# Designing a minibinder against a Saprospiraceae DUF4251 domain-containing protein

Target: MKYFNILILILTLLTACKFKSQNEKSDALNNGTKSLAGSKSGSTIFTGVFSFKANGELITAESDKVKSWTTTQFPIGIIIASNKNGLFVSMQIKNMTGAGSYKLDGDDKGTVHFTVNGHTYFTKGEKGENFLNFNVTNTKGDSTMILLSGTFDGVLEDKDGKKLQITEGVFSTDKM

Starting binder: MEEEFDLSEEQDKELKEFTEILKRFKPKFKKLDPEDKIISFAMFLMRVNKIVKKNKNYEYKSYVFTLVGKFFMEAMD

Co-folded model of the target and the binder:
């Protein structure tokens, strides 16, 4: 199946047609502006902490390259971090409902991708051999953008089965 | 050197096409106000999840979601 042809149509729909906000804003404008307040408070500039030990070696993301959030409109959590030294992290938590513990294994629970020192490690959706334990210990923000803080640990593998042991993972995000 | 993925030629071509699609949409996404960016990205990510749900090539899916993550990082800057 040609997944990316379908994705073109979806991307056009998502970017051209704002979900719900215009309909709700017109009603909210009539009676007290909560949508307007939410729109005006929205800065896209994030700052944060993201660090972990990769097989015992401390790795830290740049503070302006940490984004971790969720929203009440969709039950998904998103964590993205990078630095200038070859780190790139992309994670999602599926069916996220707030603070709590989540085990990300690459299927129904969520997906994890770490690029560290030129090597890519990920969850393979297999029987507890690779996973990330993800503990959301604090949330803050409004219902549209809920910023996340917490801890993580686990084991990922590259395509050849080499392991990345992740310990002492911490993350937090704030708006600047 | 870009890391050579252990992917089929078809999958590698699909990832390159996806990268180009994301590049075309990035300017439109960047113009959205922050609330709309967050909502639109969440909707997009959930749709990508539905499209790849039955695909059990976890390496391929990992790269799909890495491209999505890079897109969001760049569009939020």
């Amino acid at each position: 199946m040609k997944y990316f042809n379908i994705l073109i149509l979806i991307l056009t729909l998502l970017t051209a047609c704002k979900f719900k906000s215009q309909n709700e804003k017109s009603d909210a404008l009539n009676n007290g502006t909560k949508s307007l307040a939410g729109s005006k408070s929205g800065s896209t500039i994030f700052t944060g902490v993201f660090s972990f030990k990769a097989n015992g070696e401390l790795i830290t993301a740049e503070s302006d390259k940490v984004k971790s959030w969720t929203t009440t409109q969709f039950p998904i959590g998103i964590i993205i971090a990078s630095n200038k030294n070859g780190l790139f992290v992309s994670m999602q938590i599926k069916n996220m409902t707030g603070a709590g513990s989540y085990k990300l294994d690459g299927d129904d629970k969520g997906t994890v991708h770490f690029t560290v020192n030129g090597h890519t490690y990920f969850t393979k959706g297999e029987k507890g051999e690779n996973f990330l334990n993800f503990n959301v210990t604090n949330t803050k923000g409004d219902s549209t953008m809920i910023l996340l803080s917490g801890t993580f640990d686990g084991v990922l593998e590259d395509k050849d089965g080499k392991k990345l042991q992740i310990t002492e993972g911490v993350f937090s995000t704030d708006k600047m | 050197m870009e890391e050579e993925f252990d992917l089929s030629e078809e999958q590698d071509k699909e990832l390159k096409e996806f990268t180009e699609i994301l590049k075309r949409f990035k300017p439109k996404f960047k113009k959205l106000d922050p609330e709309d960016k967050i909502i639109s990205f969440a909707m997009f990510l959930m749709r990508v999840n539905k499209i790849v749900k039955k695909n059990k090539n976890y390496e391929y899916k990992s790269y799909v979601f890495t491209l999505v993550g890079k897109f969001f990082m760049e569009a939020m800057d």

The binder has 77 residues and three helices. The second and third lie against the target's strands, around Trp69, Ile78, Ile80, His113 and Phe122, and reach neighboring loops. All structures and outcomes here are computed, with no binding measurements behind them.

Each mutant is compared with the baseline, the best design so far. Changed residues are the binder's, and the partners they touch are the target's.

## 1. Position 18

What does methionine in place of Phe18 do? This first-helix phenylalanine has no steady contact with the target.

Prediction: A loss. Methionine finds no partner either, the binder shifts, and its Ile39 and Leu45 lose some packing. The ring may help support the binder's own fold.

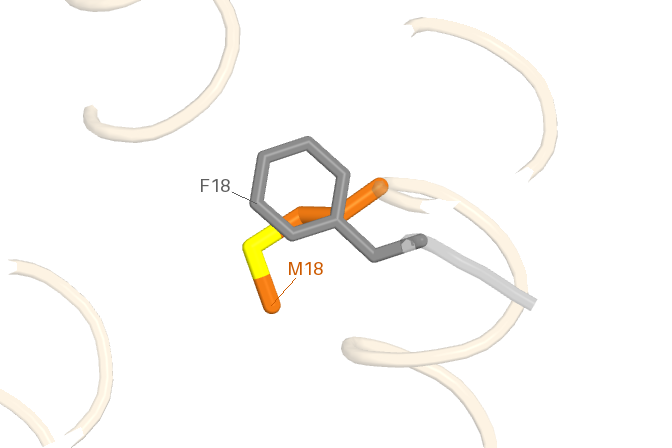
Methionine in place of Phe18, with the old binder overlaid on the new pose; close-ups show old side chains gray, new ones orange and target residues blue, though none is near enough here. These views use one predicted model apiece and draw its polar contacts as dashes; the text counts only contacts that most of the models share.

## 2. Position 18

How does tyrosine in place of the same unpartnered Phe18 fare?

Prediction: This too is a loss. Tyrosine makes no steady contact, the pose moves, and binder Phe65 loses its backbone hydrogen bond to target Ser90. Keeping a ring is apparently insufficient; the hydroxyl may fit poorly.

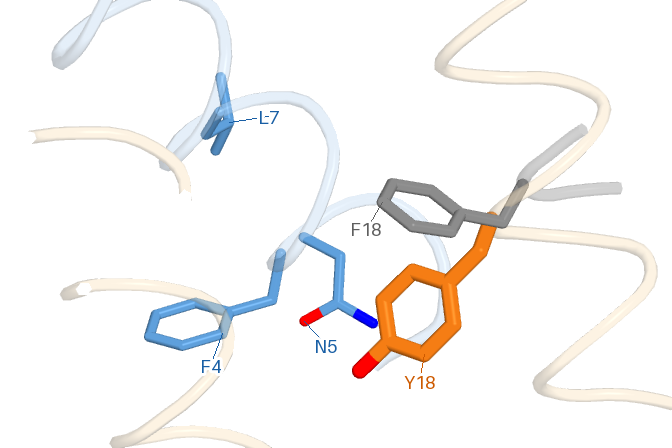
Tyrosine in place of Phe18, near target Phe4, Asn5 and Leu7.

## 3. Positions 34 and 59

What follows from serine in place of Pro34 together with lysine in place of Glu59? Pro34, in the second helix, has no steady partner; Glu59, in the third, rests against Phe122 and Lys159.

Prediction: A large loss, with no reliable placement of the binder. Repulsion between the new lysine and target Lys159 is plausible, but neither change is tested alone.

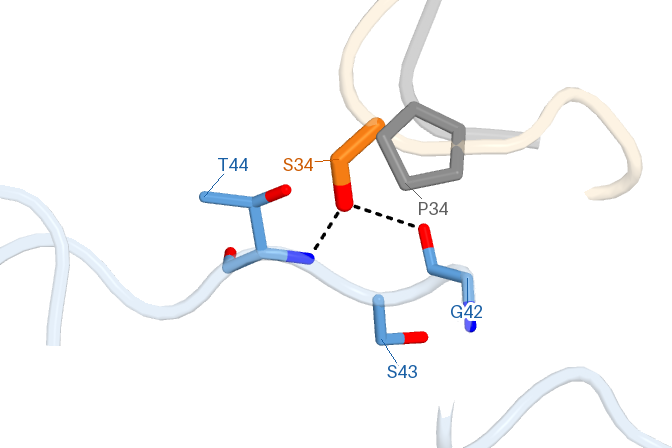
Serine in place of Pro34, near target Gly42, Ser43 and Thr44.

## 4. Positions 18 and 32

What about tryptophan in place of Phe18, plus tyrosine in place of Leu32? Phe18 lacks a steady partner, and Leu32, in a loop, only grazes Lys18.

Prediction: The pair brings a loss. Neither new ring settles against the target, and the binder shifts. Extra bulk may disturb its fold, though either change could be responsible.

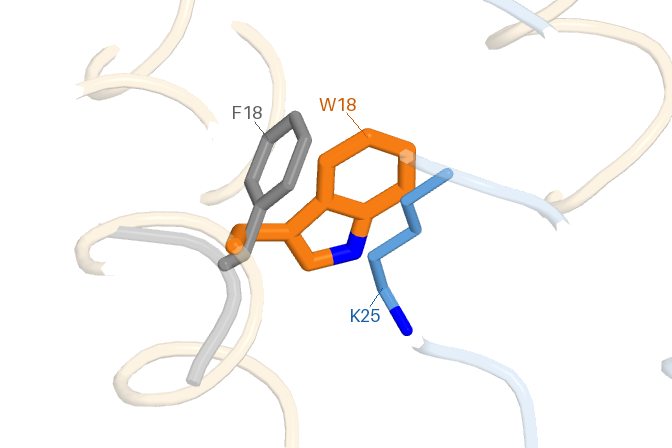
Tryptophan in place of Phe18, near target Lys25, with the old binder overlaid on the new pose.

## 5. Position 34

What happens with glutamate in place of Pro34, which has no lasting target contact?

Prediction: A gain, and this mutant becomes the baseline. Glu34 lies against Met145 and forms a salt bridge with Lys175. A longer, charged side chain seems to reach partners that proline cannot.

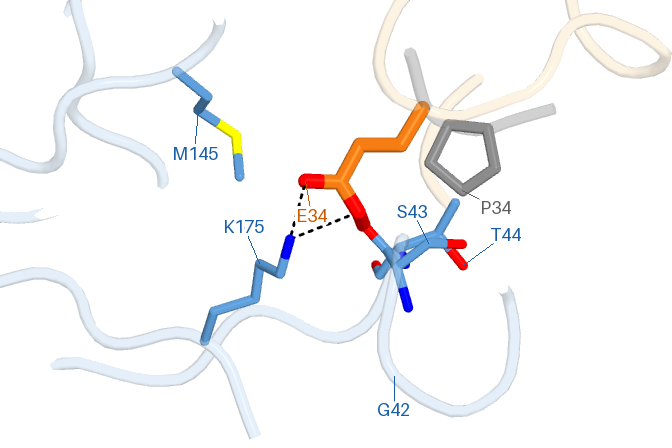
Glutamate in place of Pro34, with target Thr44, Met145 and Lys175.

## 6. Position 72

How does tryptophan in place of Phe72 fare? This third-helix residue sits against Lys67, Trp69 and Ile80.

Prediction: The loss is large. Tryptophan keeps Trp69 and Ile80 but gives up Lys67. That modest difference hardly explains the drop; the larger ring may crowd the site.

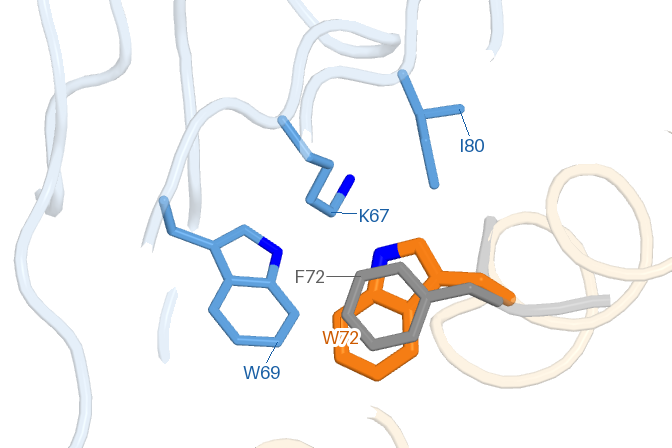
Tryptophan in place of Phe72, with target Lys67, Trp69 and Ile80.

## 7. Position 41

What does lysine in place of Phe41 do, where the second helix meets Trp69 and Ile78?

Prediction: A large loss, leaving the binder's position uncertain. Burying a charge against these nonpolar side chains is probably costly.

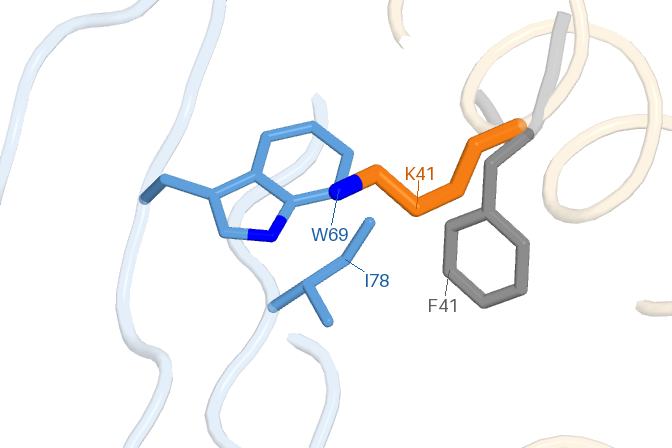
Lysine in place of Phe41, overlaid on the earlier pose, with target Trp69 and Ile78.

## 8. Position 51

What comes of phenylalanine in place of Ile51? In the baseline, this second-helix residue touches Asn5, Ile8 and Leu9.

Prediction: Essentially no difference, so Ile51 stays. The ring contacts Ile6 instead, perhaps just trading one nonpolar contact surface for another.

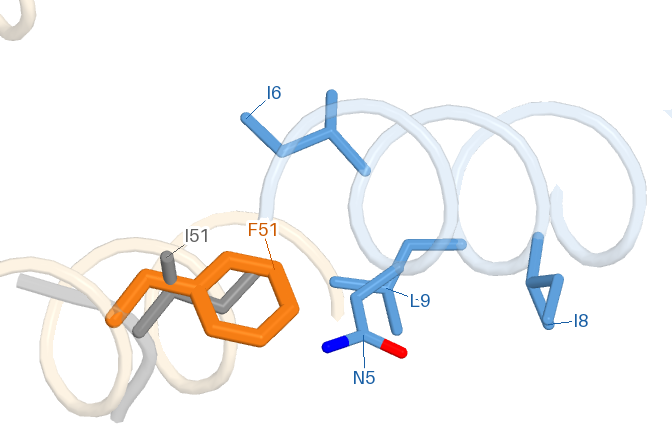
Phenylalanine in place of Ile51, with target Asn5, Ile6, Ile8 and Leu9.

## 9. Position 42

What is the effect of serine in place of Ala42, a second-helix residue touching Phe74?

Prediction: A gain, carried forward into the baseline. Serine keeps Phe74 and adds a hydrogen bond to Trp69. Its hydroxyl likely supplies a polar partner while taking little extra room.

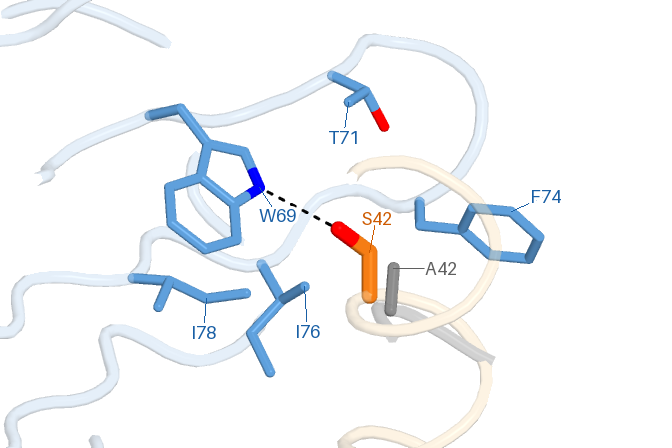
Serine in place of Ala42, with target Trp69, Thr71 and Phe74.

## 10. Positions 4 and 41

What happens with asparagine in place of Glu4 and leucine in place of Phe41? Glu4, in a loop, has no steady partner; Phe41 now touches Trp69, Ile78 and Ile80.

Prediction: Together they yield a gain, and both join the baseline. Asn4 has no steady partner, and Leu41 retains only Trp69. The pose shifts, and binder Asp36 forms a salt bridge with target Lys20. A smaller residue at 41 may let the helix settle differently, but the credit cannot be divided.

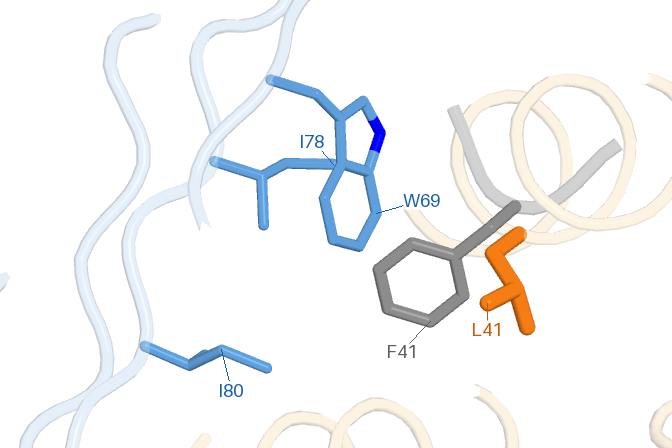
Leucine in place of Phe41, with target Trp69, Ile78 and Ile80.

## 11. Position 62

How does glutamine in place of Ser62 fare? This third-helix serine lies against His113 and Phe122.

Prediction: A loss results. Glutamine keeps only Phe122, while binder Lys56 and Tyr58 lose their polar bonds to target Asp107. The longer side chain may nudge this end of the helix away.

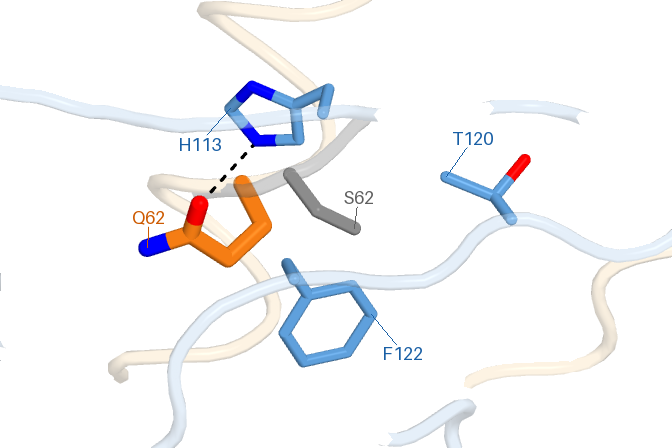
Glutamine in place of Ser62, with target His113, Thr120 and Phe122.

## 12. Position 65

What about tyrosine in place of Phe65, which meets Thr111 and His113 from the third helix?

Prediction: The outcome is about level, and Phe65 remains. Tyrosine keeps both partners and, in a shifted pose, makes a backbone hydrogen bond to Ser90. The hydroxyl seems tolerated without being useful.

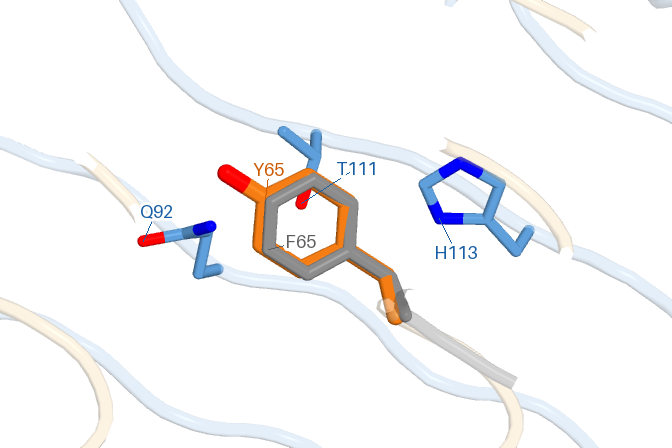
Tyrosine in place of Phe65, with target Gln92, Thr111 and His113.

## 13. Position 73

What does tryptophan in place of Met73 do? Late in the third helix, this methionine nestles among Lys65, Lys67, Ile80, Ala81 and Phe88.

Prediction: A large loss, with no dependable pose. The broad, rigid ring probably cannot fit where a flexible chain does.

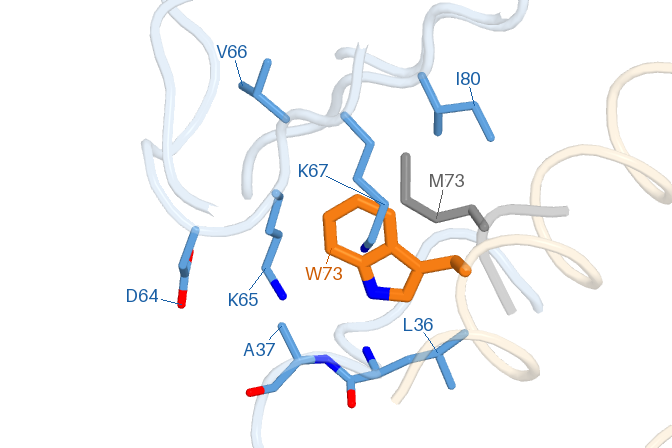
Tryptophan in place of Met73, near target Lys65, Lys67 and Ile80.

## 14. Position 73

And valine in place of Met73, among those same neighbors?

Prediction: Valine brings a loss, only brushing Ile80 and Phe88. It appears too short to fill the space. With the tryptophan result, this suggests that both reach and shape matter.

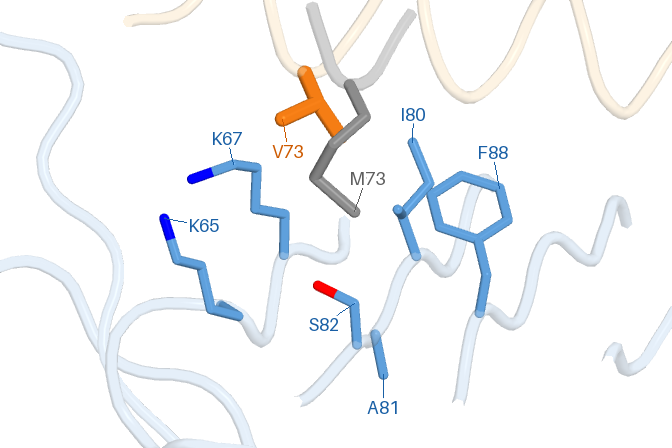
Valine in place of Met73, with target Lys67, Ile80 and Phe88.

## 15. Position 41

What follows from tyrosine in place of Leu41, which touches Trp69?

Prediction: A loss. Tyrosine keeps Trp69 and reaches Ile78 and Ile80, yet binder Glu34 leaves target Met145, and binder Asp36 loses its salt bridge to target Lys20. A bulky ring may gain local packing at the expense of the whole helix's fit.

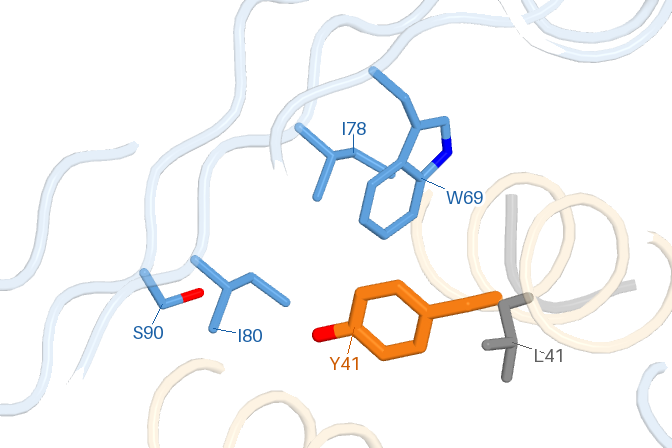
Tyrosine in place of Leu41, with target Trp69, Ile78 and Ile80.

## 16. Position 58

How does lysine in place of Tyr58 fare? This third-helix tyrosine hydrogen-bonds to Asp107 and also lies against Phe122, Lys124 and Gly125.

Prediction: The result is a loss. Lysine touches only Lys124, and binder Lys56 loses its salt bridge to target Asp107. Positive charge apparently cannot replace tyrosine's flat ring and well-placed hydroxyl.

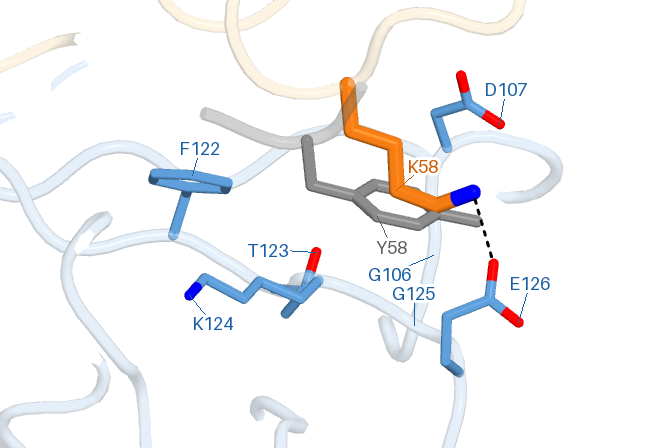
Lysine in place of Tyr58, with target Asp107, Phe122, Lys124 and Gly125.

## The final design

The best design is mutant 10, carrying Asn4, Glu34, Leu41 and Ser42. It shows a large predicted gain over the start, with a confidently modelled interface.

Final binder: MEENFDLSEEQDKELKEFTEILKRFKPKFKKLDEEDKIISLSMFLMRVNKIVKKNKNYEYKSYVFTLVGKFFMEAMD

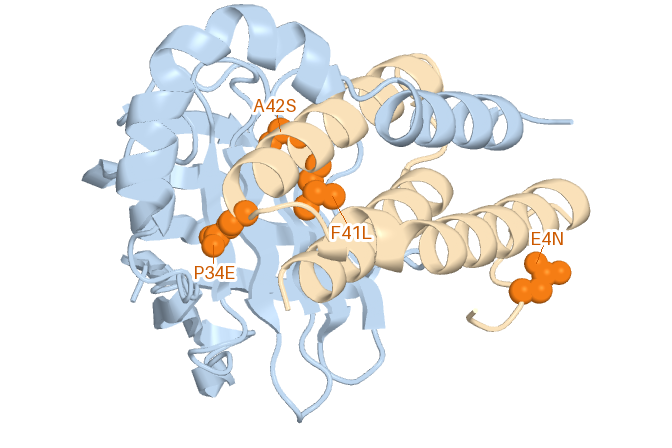
The final complex, with the target pale blue, the binder pale orange and side chains that differ from the start as orange spheres.

## What the target wants

The predictions favor nonpolar packing around target Trp69 and Phe74, supplied by binder Ile38, Ile39, Leu41, Met43 and Met46, with a small hydrogen-bonding serine at 42. Glutamate suits position 34, beside target Met145, although its salt bridge is absent from the final model.

On the binder's third helix, they favor tyrosine at 58 against target Asp107, a small residue at 62, either phenylalanine or tyrosine at 65, phenylalanine at 72 and flexible methionine at 73. Binder Lys56 and Lys61 pair with target Asp107. Binder Phe18, which touches target Phe4 in the final model, is best kept.

The predictions disfavor lysine at 41 or 58, tyrosine at 41, glutamine at 62, tryptophan at 72 or 73, and valine at 73. Fit appears to matter more than side-chain size alone.